# Designing a nanobody against a bacterial DUF2789 domain-containing protein

The target, a DUF2789 domain-containing protein: MDTVIPDFTSLFAQLGLDNDDRAIEQFIDTHKLPANVRIAEAPYWNTSQRLFFEEAITQDAQWAETIEHLDSALHM

The starting nanobody, numbered sequentially rather than by an antibody scheme: QVQLQESGGGLVQAGGSLRLSCAVSGITDRIKYSYWYRQAPGKQRELVAIISGSGKTYYADSAKGRFTISRDNTKNTVYLQMDNLKPEDTAVYYCNAESSGSSYWGQGTQVTVSS

A model of the two together, with the target as the first chain:
């Protein structure tokens, strides 16, 4: 049984964001981060979203790879 | 069982071109977000290119103008056309593709660019 890595649709749903293809594309295009700001440090997260990132990055490996995909996309 | 198989790597001289393919099997829905990553020995894996579910493309600065990501949903295959290759492009190239709520990695294909 392979480890299941959630996709962007699942991650955006977990964050309480619209998760259709257009919404994800628009989020990526409008939420770019400077090189020195990691996704968990972004200024636009609410309290629940910030807690999710803190737990996922430090304690919950389920989401870690998908979060890294999004972090990378926000720096392209 | 979902499987991703990369192909098209090899040895090429600087300035040359290669086309990588990532064939996806075992899926029930269409391929959505797809990615090409690369990893050189002793370095961190880095994102090279993204193609979105709608076909919109994004590139790392190191790839812009030289690499083109594309997808053929009738063949369930993702491509990376690499032109004007440089020795710095030497790495194992991995595809990642999303389908049905999950994403999956291929095993990688070696690209070696000699000067």
């Amino acid at each position: 049984m392979d480890t299941v890595i959630p996709d962007f649709t699942s991650l955006f749903a977990q964050l309480g964001l619209d998760n259709d293809d257009r919404a994800i594309e628009q989020f990526i295009d409008t939420h770019k981060l400077p090189a020195n700001v990691r996704i968990a440090e972004a200024p636009y997260w609410n309290t629940s979203q910030r807690l999710f990132f803190e737990e996922a990055i430090t304690q919950d490996a389920q989401w870690a790879e998908t979060i890294e995909h999004l972090d990378s996309a926000l720096h392209m | 069982q979902v499987q991703l198989q990369e192909s098209g790597g090899g040895l090429v001289q600087a300035g040359g071109s290669l086309r990588l393919s990532c064939a996806v099997s075992g899926i029930t829905d269409r391929i959505k977000y797809s990615y090409w990553y690369r990893q050189a020995p002793g370095k961190q894996r880095e994102l090279v290119a993204i193609i979105s579910g709608s076909g919109k493309t994004y590139y790392a600065d190191s790839a812009k103008g030289r690499f083109t990501i594309s997808r053929d949903n009738t063949k369930n295959t993702v491509y990376l056309q690499m032109d004007n290759l440089k020795p710095e492009d030497t790495a194992v190239y991995y595809c990642n593709a999303e389908s049905s709520g999950s994403s999956y990695w291929g095993q990688g294909t070696q690209v070696t660019v000699s000067s």

All structures and binding changes here are computational predictions, not laboratory observations.

## 1. What do K32H, K56Y, E98Y and G101Y do to the nanobody?

Together they are predicted to weaken binding sharply, leaving no reliable pose. In the starting design, which remains the baseline, K56 forms a salt bridge with target D29, E98 hydrogen-bonds to target F8's backbone, and G101 bonds through its backbone to target D7 and S10. Tyrosines could disturb any of these, so no single swap can be blamed.

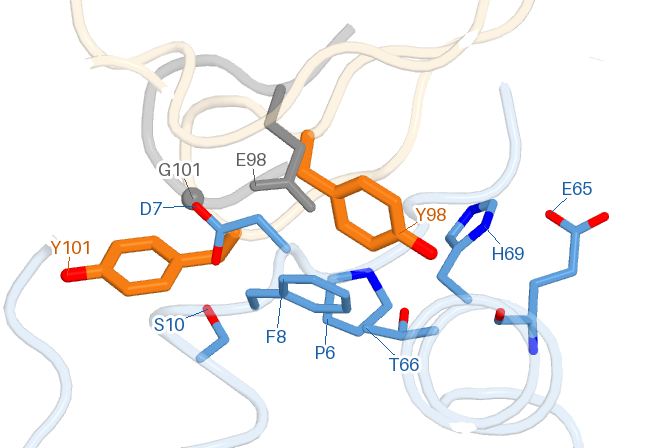
G101Y and E98Y, overlaid on the baseline pose near target D7, F8 and S10, with old side chains gray, new ones orange and target residues blue. Each close-up shows one of several predicted models, with close polar atoms joined by dashes; the text goes by what most predictions agree on, which may be fewer bonds.

## 2. How does S103D fare?

It scores far below the baseline. S103, in CDR3, makes a backbone-to-backbone hydrogen bond with target I5, but with aspartate the model cannot place the nanobody convincingly. A negative charge may suit this acidic target poorly.

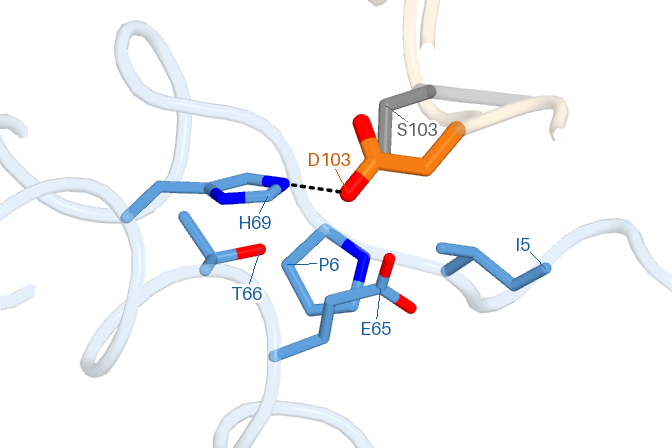
S103D beside target I5 and P6.

## 3. What comes of Y35H with S102T?

Computed binding is essentially unchanged, and neither swap is kept. In CDR1, Y35 rests against target F8 and H69, whereas the smaller histidine only grazes F8. Threonine at 102, like serine, just brushes target V4 through D7. Slightly more packing by binder E98 and S103 may offset the loss.

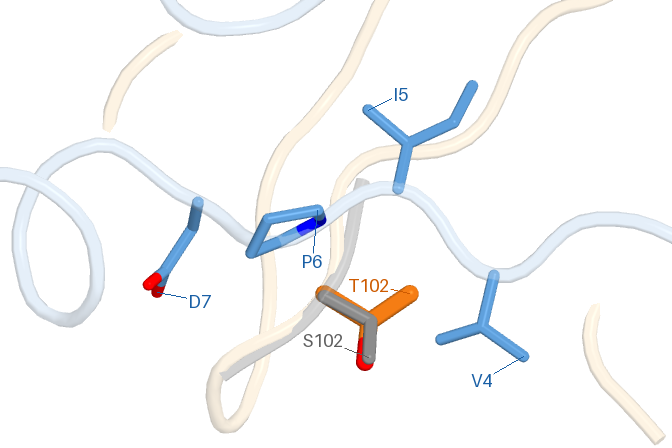
S102T alongside target V4, I5, P6 and D7.

## 4. What about Y33F, Y35H, S54N and S102H together?

This set is predicted to strengthen binding and becomes the baseline. F33 keeps tyrosine's contacts with target F8 and I24, hydrophobic partners that need no hydroxyl. H35 holds target F8 but gives up H69. In CDR2, N54 retains the hydrogen bond to target E25 and adds packing, while H102 now rests on target V4. The closer fit may explain the gain, though no swap is isolated.

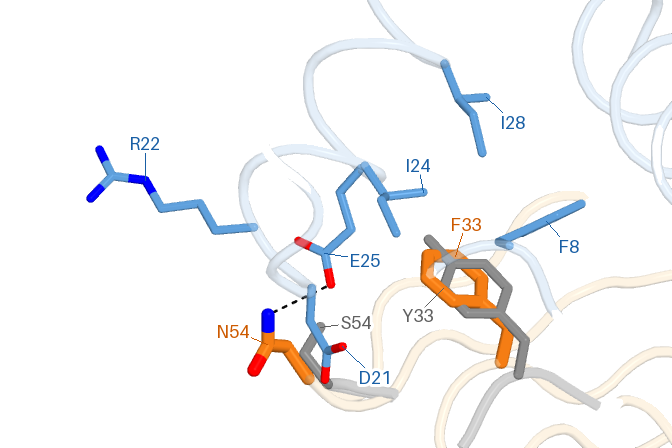
Y33F and S54N with target F8, I24 and E25.

## 5. What is the effect of S100R?

Computed binding drops steeply, and no dependable pose emerges. S100 in CDR3 has only marginal contact with target D7, so the contacts do not explain this. Arginine might alter the loop's shape.

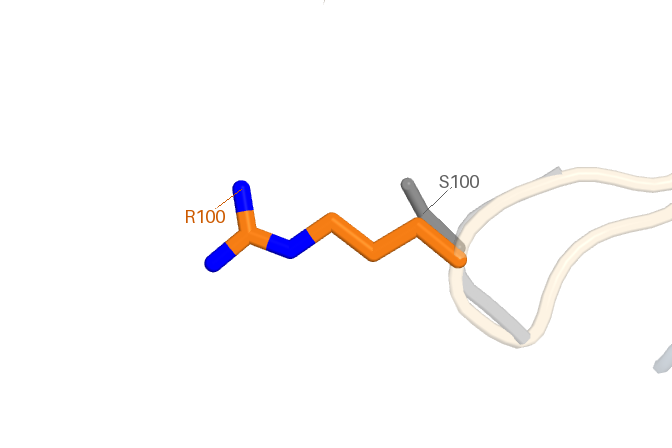
S100R, with no target residue close enough to draw.

## 6. How does F33I compare with the baseline?

It scores far lower, with no trustworthy placement. Tyrosine and phenylalanine here both lie against target F8 and I24. Isoleucine is hydrophobic too, but shorter and branched, which suggests the site needs the reach and flat face of a ring.

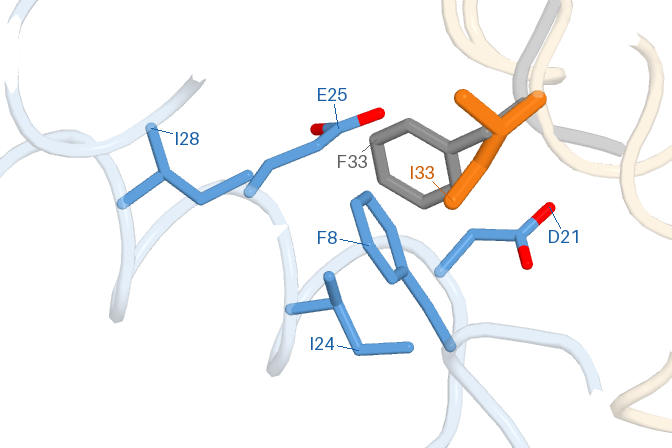
F33I on the baseline pose, near target F8 and I24.

## 7. What happens with Y58K?

The swap is predicted to weaken binding greatly, and the pose becomes uncertain. Y58 in CDR2 covers target I28 and M76 while hydrogen-bonding to target D29 and the E25 backbone. Lysine could pair with those acids, but probably cannot replace the ring's broad hydrophobic surface.

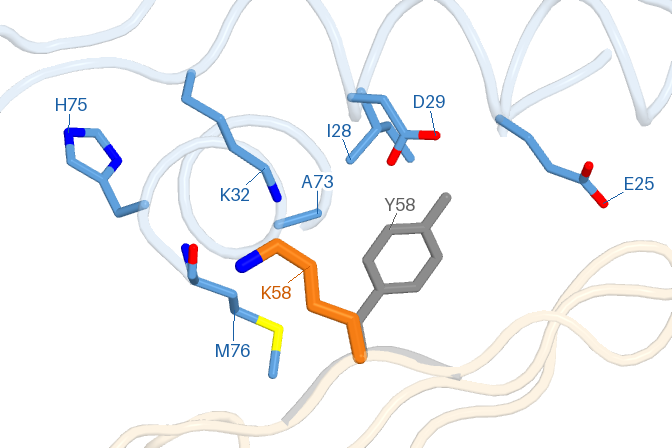
Y58K on the baseline pose, among target E25, I28, D29 and M76.

## 8. Where do N54H, N96H, E98I and H102F lead?

Computed binding falls a long way, without a credible pose. In the baseline, N54 bonds to target E25, N96 skims target H69 and H102 leans on target V4. Isoleucine at 98 removes a like charge near target D7, but also the side chain's capacity to bond with target F8's backbone. The four effects cannot be separated.

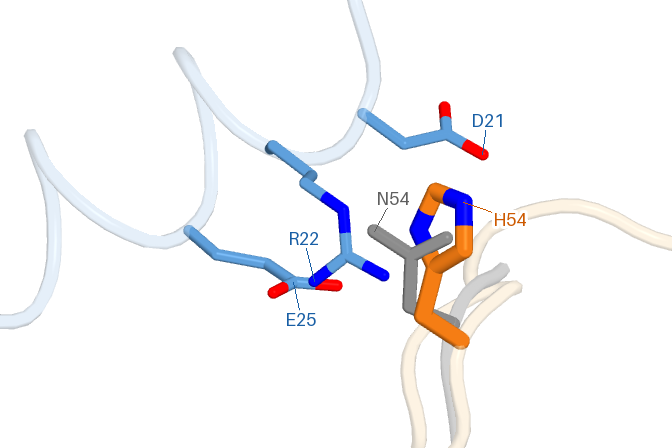
N54H near target D21, R22 and E25.

## 9. What results from S52R, Y59K, G101P and Y104H?

The variant scores far below the baseline and has no reliable pose. Arginine replaces a small serine bonded to target E25. Proline lacks the backbone NH that G101 can offer the target around D7. Either seems a likelier cause than the swaps at 59 and 104, which have little or no target contact.

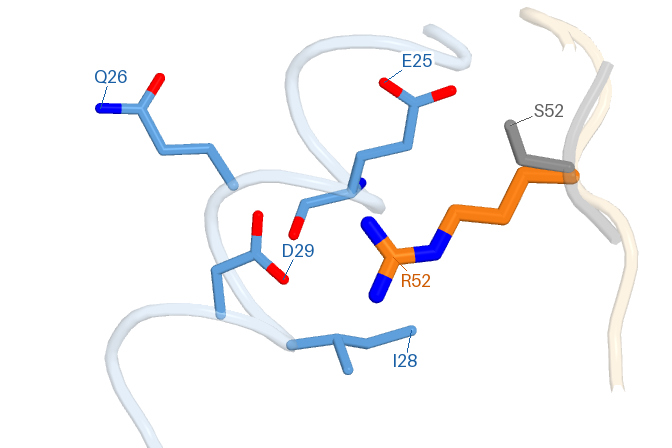
S52R on the baseline pose, near target E25, I28 and D29.

## 10. How do H102N and S103Y affect the design?

The pair is predicted to weaken binding severely, with no settled placement. H102 and S103 lie against target V4 and I5, with S103 pairing backbone to backbone. Asparagine offers less packing surface and tyrosine may crowd that pairing, but this round cannot distinguish the two.

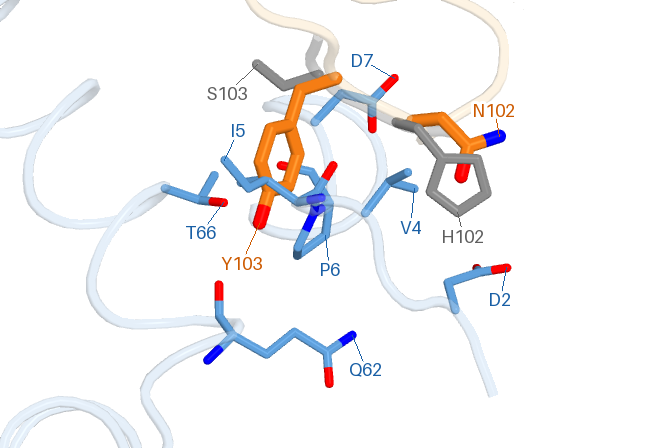
S103Y and H102N on the baseline pose, along target V4 through D7.

## 11. What follows from N54H, K56T, Y58F and E98Q?

Computed binding goes down, so the baseline stands. H54 still bonds to target E25 and also touches target D21 and R22. T56 trades the salt bridge with target D29 for a hydrogen bond to E25. F58 keeps its packing but loses both hydrogen bonds, and Q98 loses the bond to target F8's backbone. These polar losses plausibly outweigh the relief of charge repulsion near target D7.

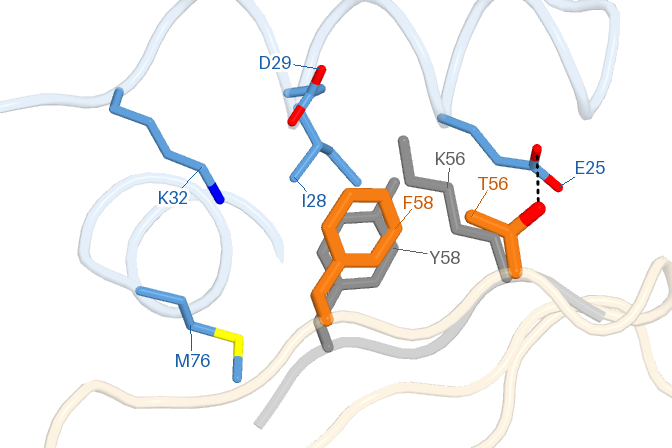
Y58F and K56T with target E25, I28, D29 and M76.

## 12. What does Y58W do?

It scores above the baseline and is carried forward. Tryptophan keeps the packing on target I28 and M76 and the hydrogen bond to target D29, and packs against target E25 instead of bonding to its backbone. A large ring with a hydrogen-bond donor appears to suit this partly hydrophobic, partly acidic patch. Phenylalanine lacks the donor, and lysine the ring.

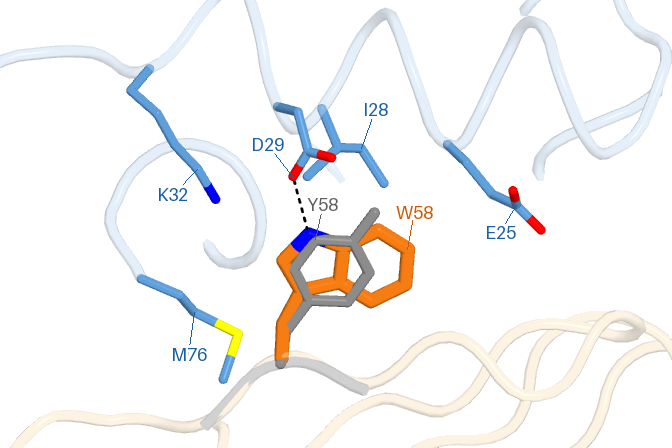
Y58W amid target E25, I28, D29 and M76.

## 13. How do N54S and W58K fare together?

Computed binding plunges, and the model finds no convincing pose. Serine at 54 already bonded to target E25 in the starting design, whereas lysine at 58 caused a similar drop alone in round 7. Losing the ring over target I28 and M76 is therefore the likelier cause.

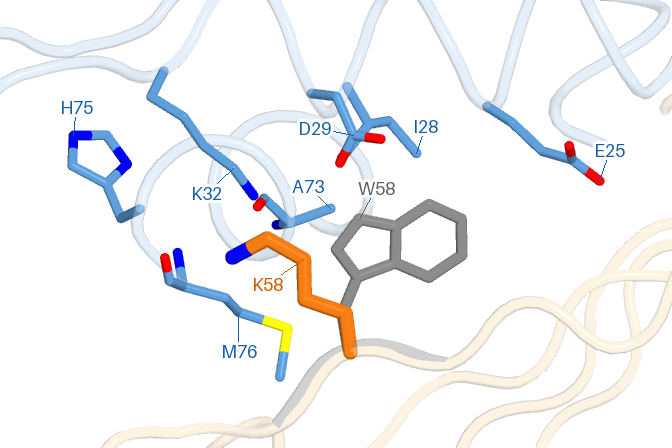
W58K on the baseline pose, near target I28, D29 and M76.

## 14. What comes of N96L with H102T?

These CDR3 swaps are predicted to strengthen binding, and both join the baseline. L96, like asparagine, only skims target H69. T102 keeps the packing on target V4 and adds a backbone hydrogen bond to target D7. Binder S103 gains packing on target I5 and a bond to P6's backbone, and binder K32 reaches target T9, although F33 leaves target F8. A better-seated loop may be responsible, but threonine brought no gain in round 3's combination, so it cannot take sole credit.

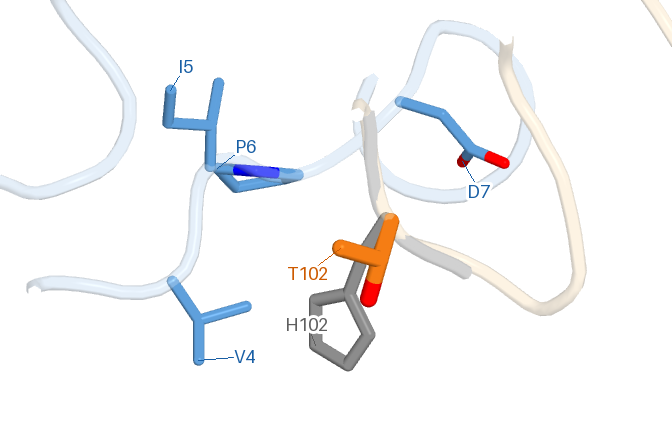
H102T alongside target V4 through D7.

## 15. What is the effect of S52Y?

It scores far below the baseline, with no dependable pose. S52 sits against target E25 and hydrogen-bonds to it. Tyrosine, like the arginine in round 9, is probably too bulky for that space.

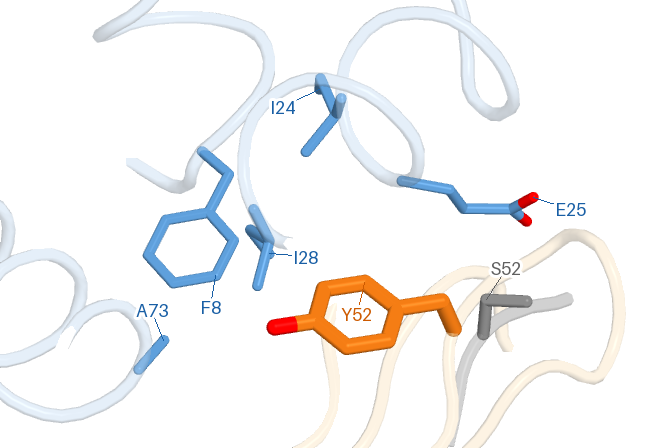
S52Y on the baseline pose, near target I24, E25 and I28.

## 16. What does S103D do on the current baseline?

Computed binding again goes down sharply, though this time a pose is predicted. D103 keeps the backbone pairing and packing with target I5, but loses serine's bond to target P6's backbone and presses against target D7. Repulsion between the two aspartates would fit both this result and round 2.

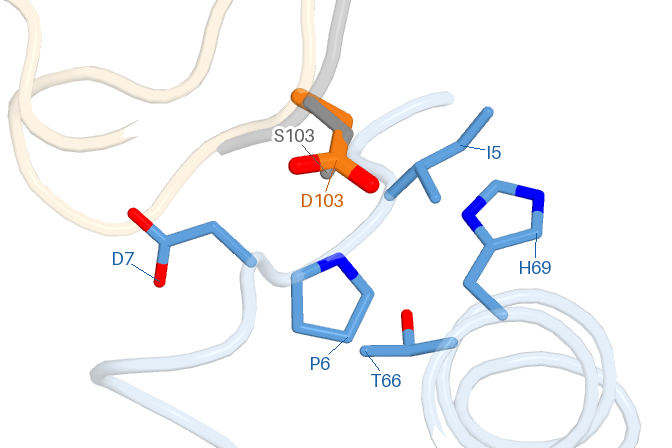
S103D beside target I5, P6 and D7.

## 17. What about R30H with L96I?

The pair is predicted to weaken binding and is dropped. R30 in CDR1 forms a salt bridge with target D21, while the shorter, mostly neutral histidine makes no lasting contact. I96 packs against target H69 more than leucine does, and other packing contacts shift. The lost salt bridge is a plausible cause, though it is not tested alone.

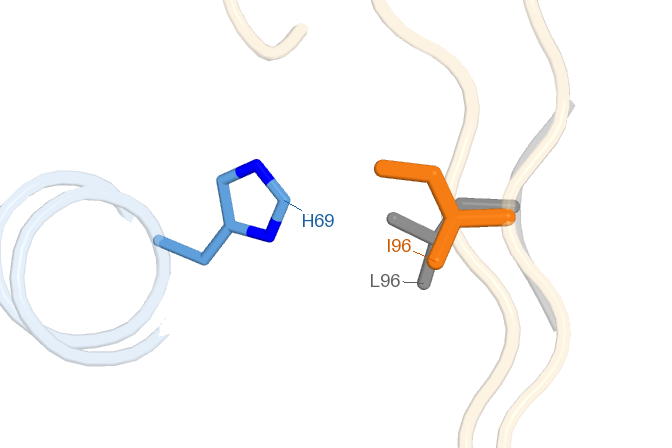
L96I next to target H69.

## 18. How does Y59F compare?

It scores about level with the baseline, so tyrosine stays. Both rings only graze target M76, suggesting that the hydroxyl contributes little.

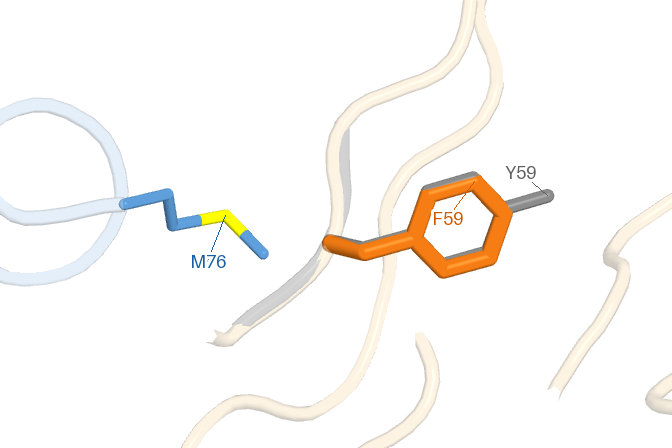
Y59F near target M76.

## 19. What does S103Y do on its own?

Computed binding falls steeply, and no reliable pose remains. Serine fits closely against target I5 and P6, and a large ring probably disrupts that fit. This swap alone could thus account for round 10.

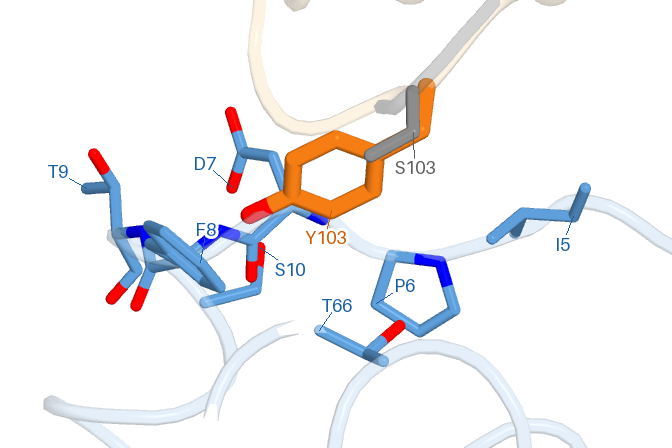
S103Y on the baseline pose, near target I5, P6 and D7.

## What does this target want from a binder?

The best design is the one from round 14: QVQLQESGGGLVQAGGSLRLSCAVSGITDRIKFSHWYRQAPGKQRELVAIISGNGKTWYADSAKGRFTISRDNTKNTVYLQMDNLKPEDTAVYYCLAESSGTSYWGQGTQVTVSS

It carries Y33F, Y35H, S54N, Y58W, N96L and S102T, scores far above the starting nanobody, and has a confidently predicted interface.

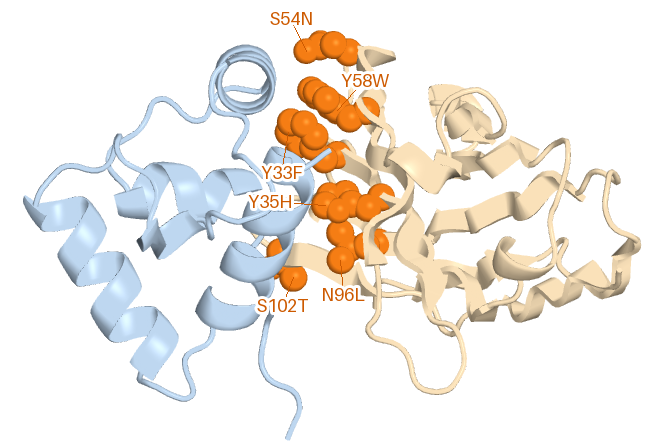
The final complex, with the target pale blue, the binder pale orange and side chains that differ from the start as orange spheres.

Against the target helix spanning D21 to D29, the predictions favor aromatic rings at binder positions 33 and 58, ideally tryptophan at 58 to cover target I28 and M76 while bonding to D29. They favor compact polar residues at 52 and 54 for target E25, and appear to favor positive charges at 30 and 56 for target D21 and D29.

Along the target's N-terminal stretch, they favor a CDR3 that hydrogen-bonds through its backbone, with glycine at 101, threonine at 102 and serine at 103. Binder H35 and E98 hold target F8, and no combination replacing E98 helps, despite nearby target D7. Binder Y37, R45, L47, I50 and W105, never varied, complete the interface on the target's C-terminal end.

The predictions argue against bulk at 52, arginine at 100, aspartate or tyrosine at 103, and giving up the ring at 33 or 58. Even on this acidic target, added positive charge seems no substitute for a close fit.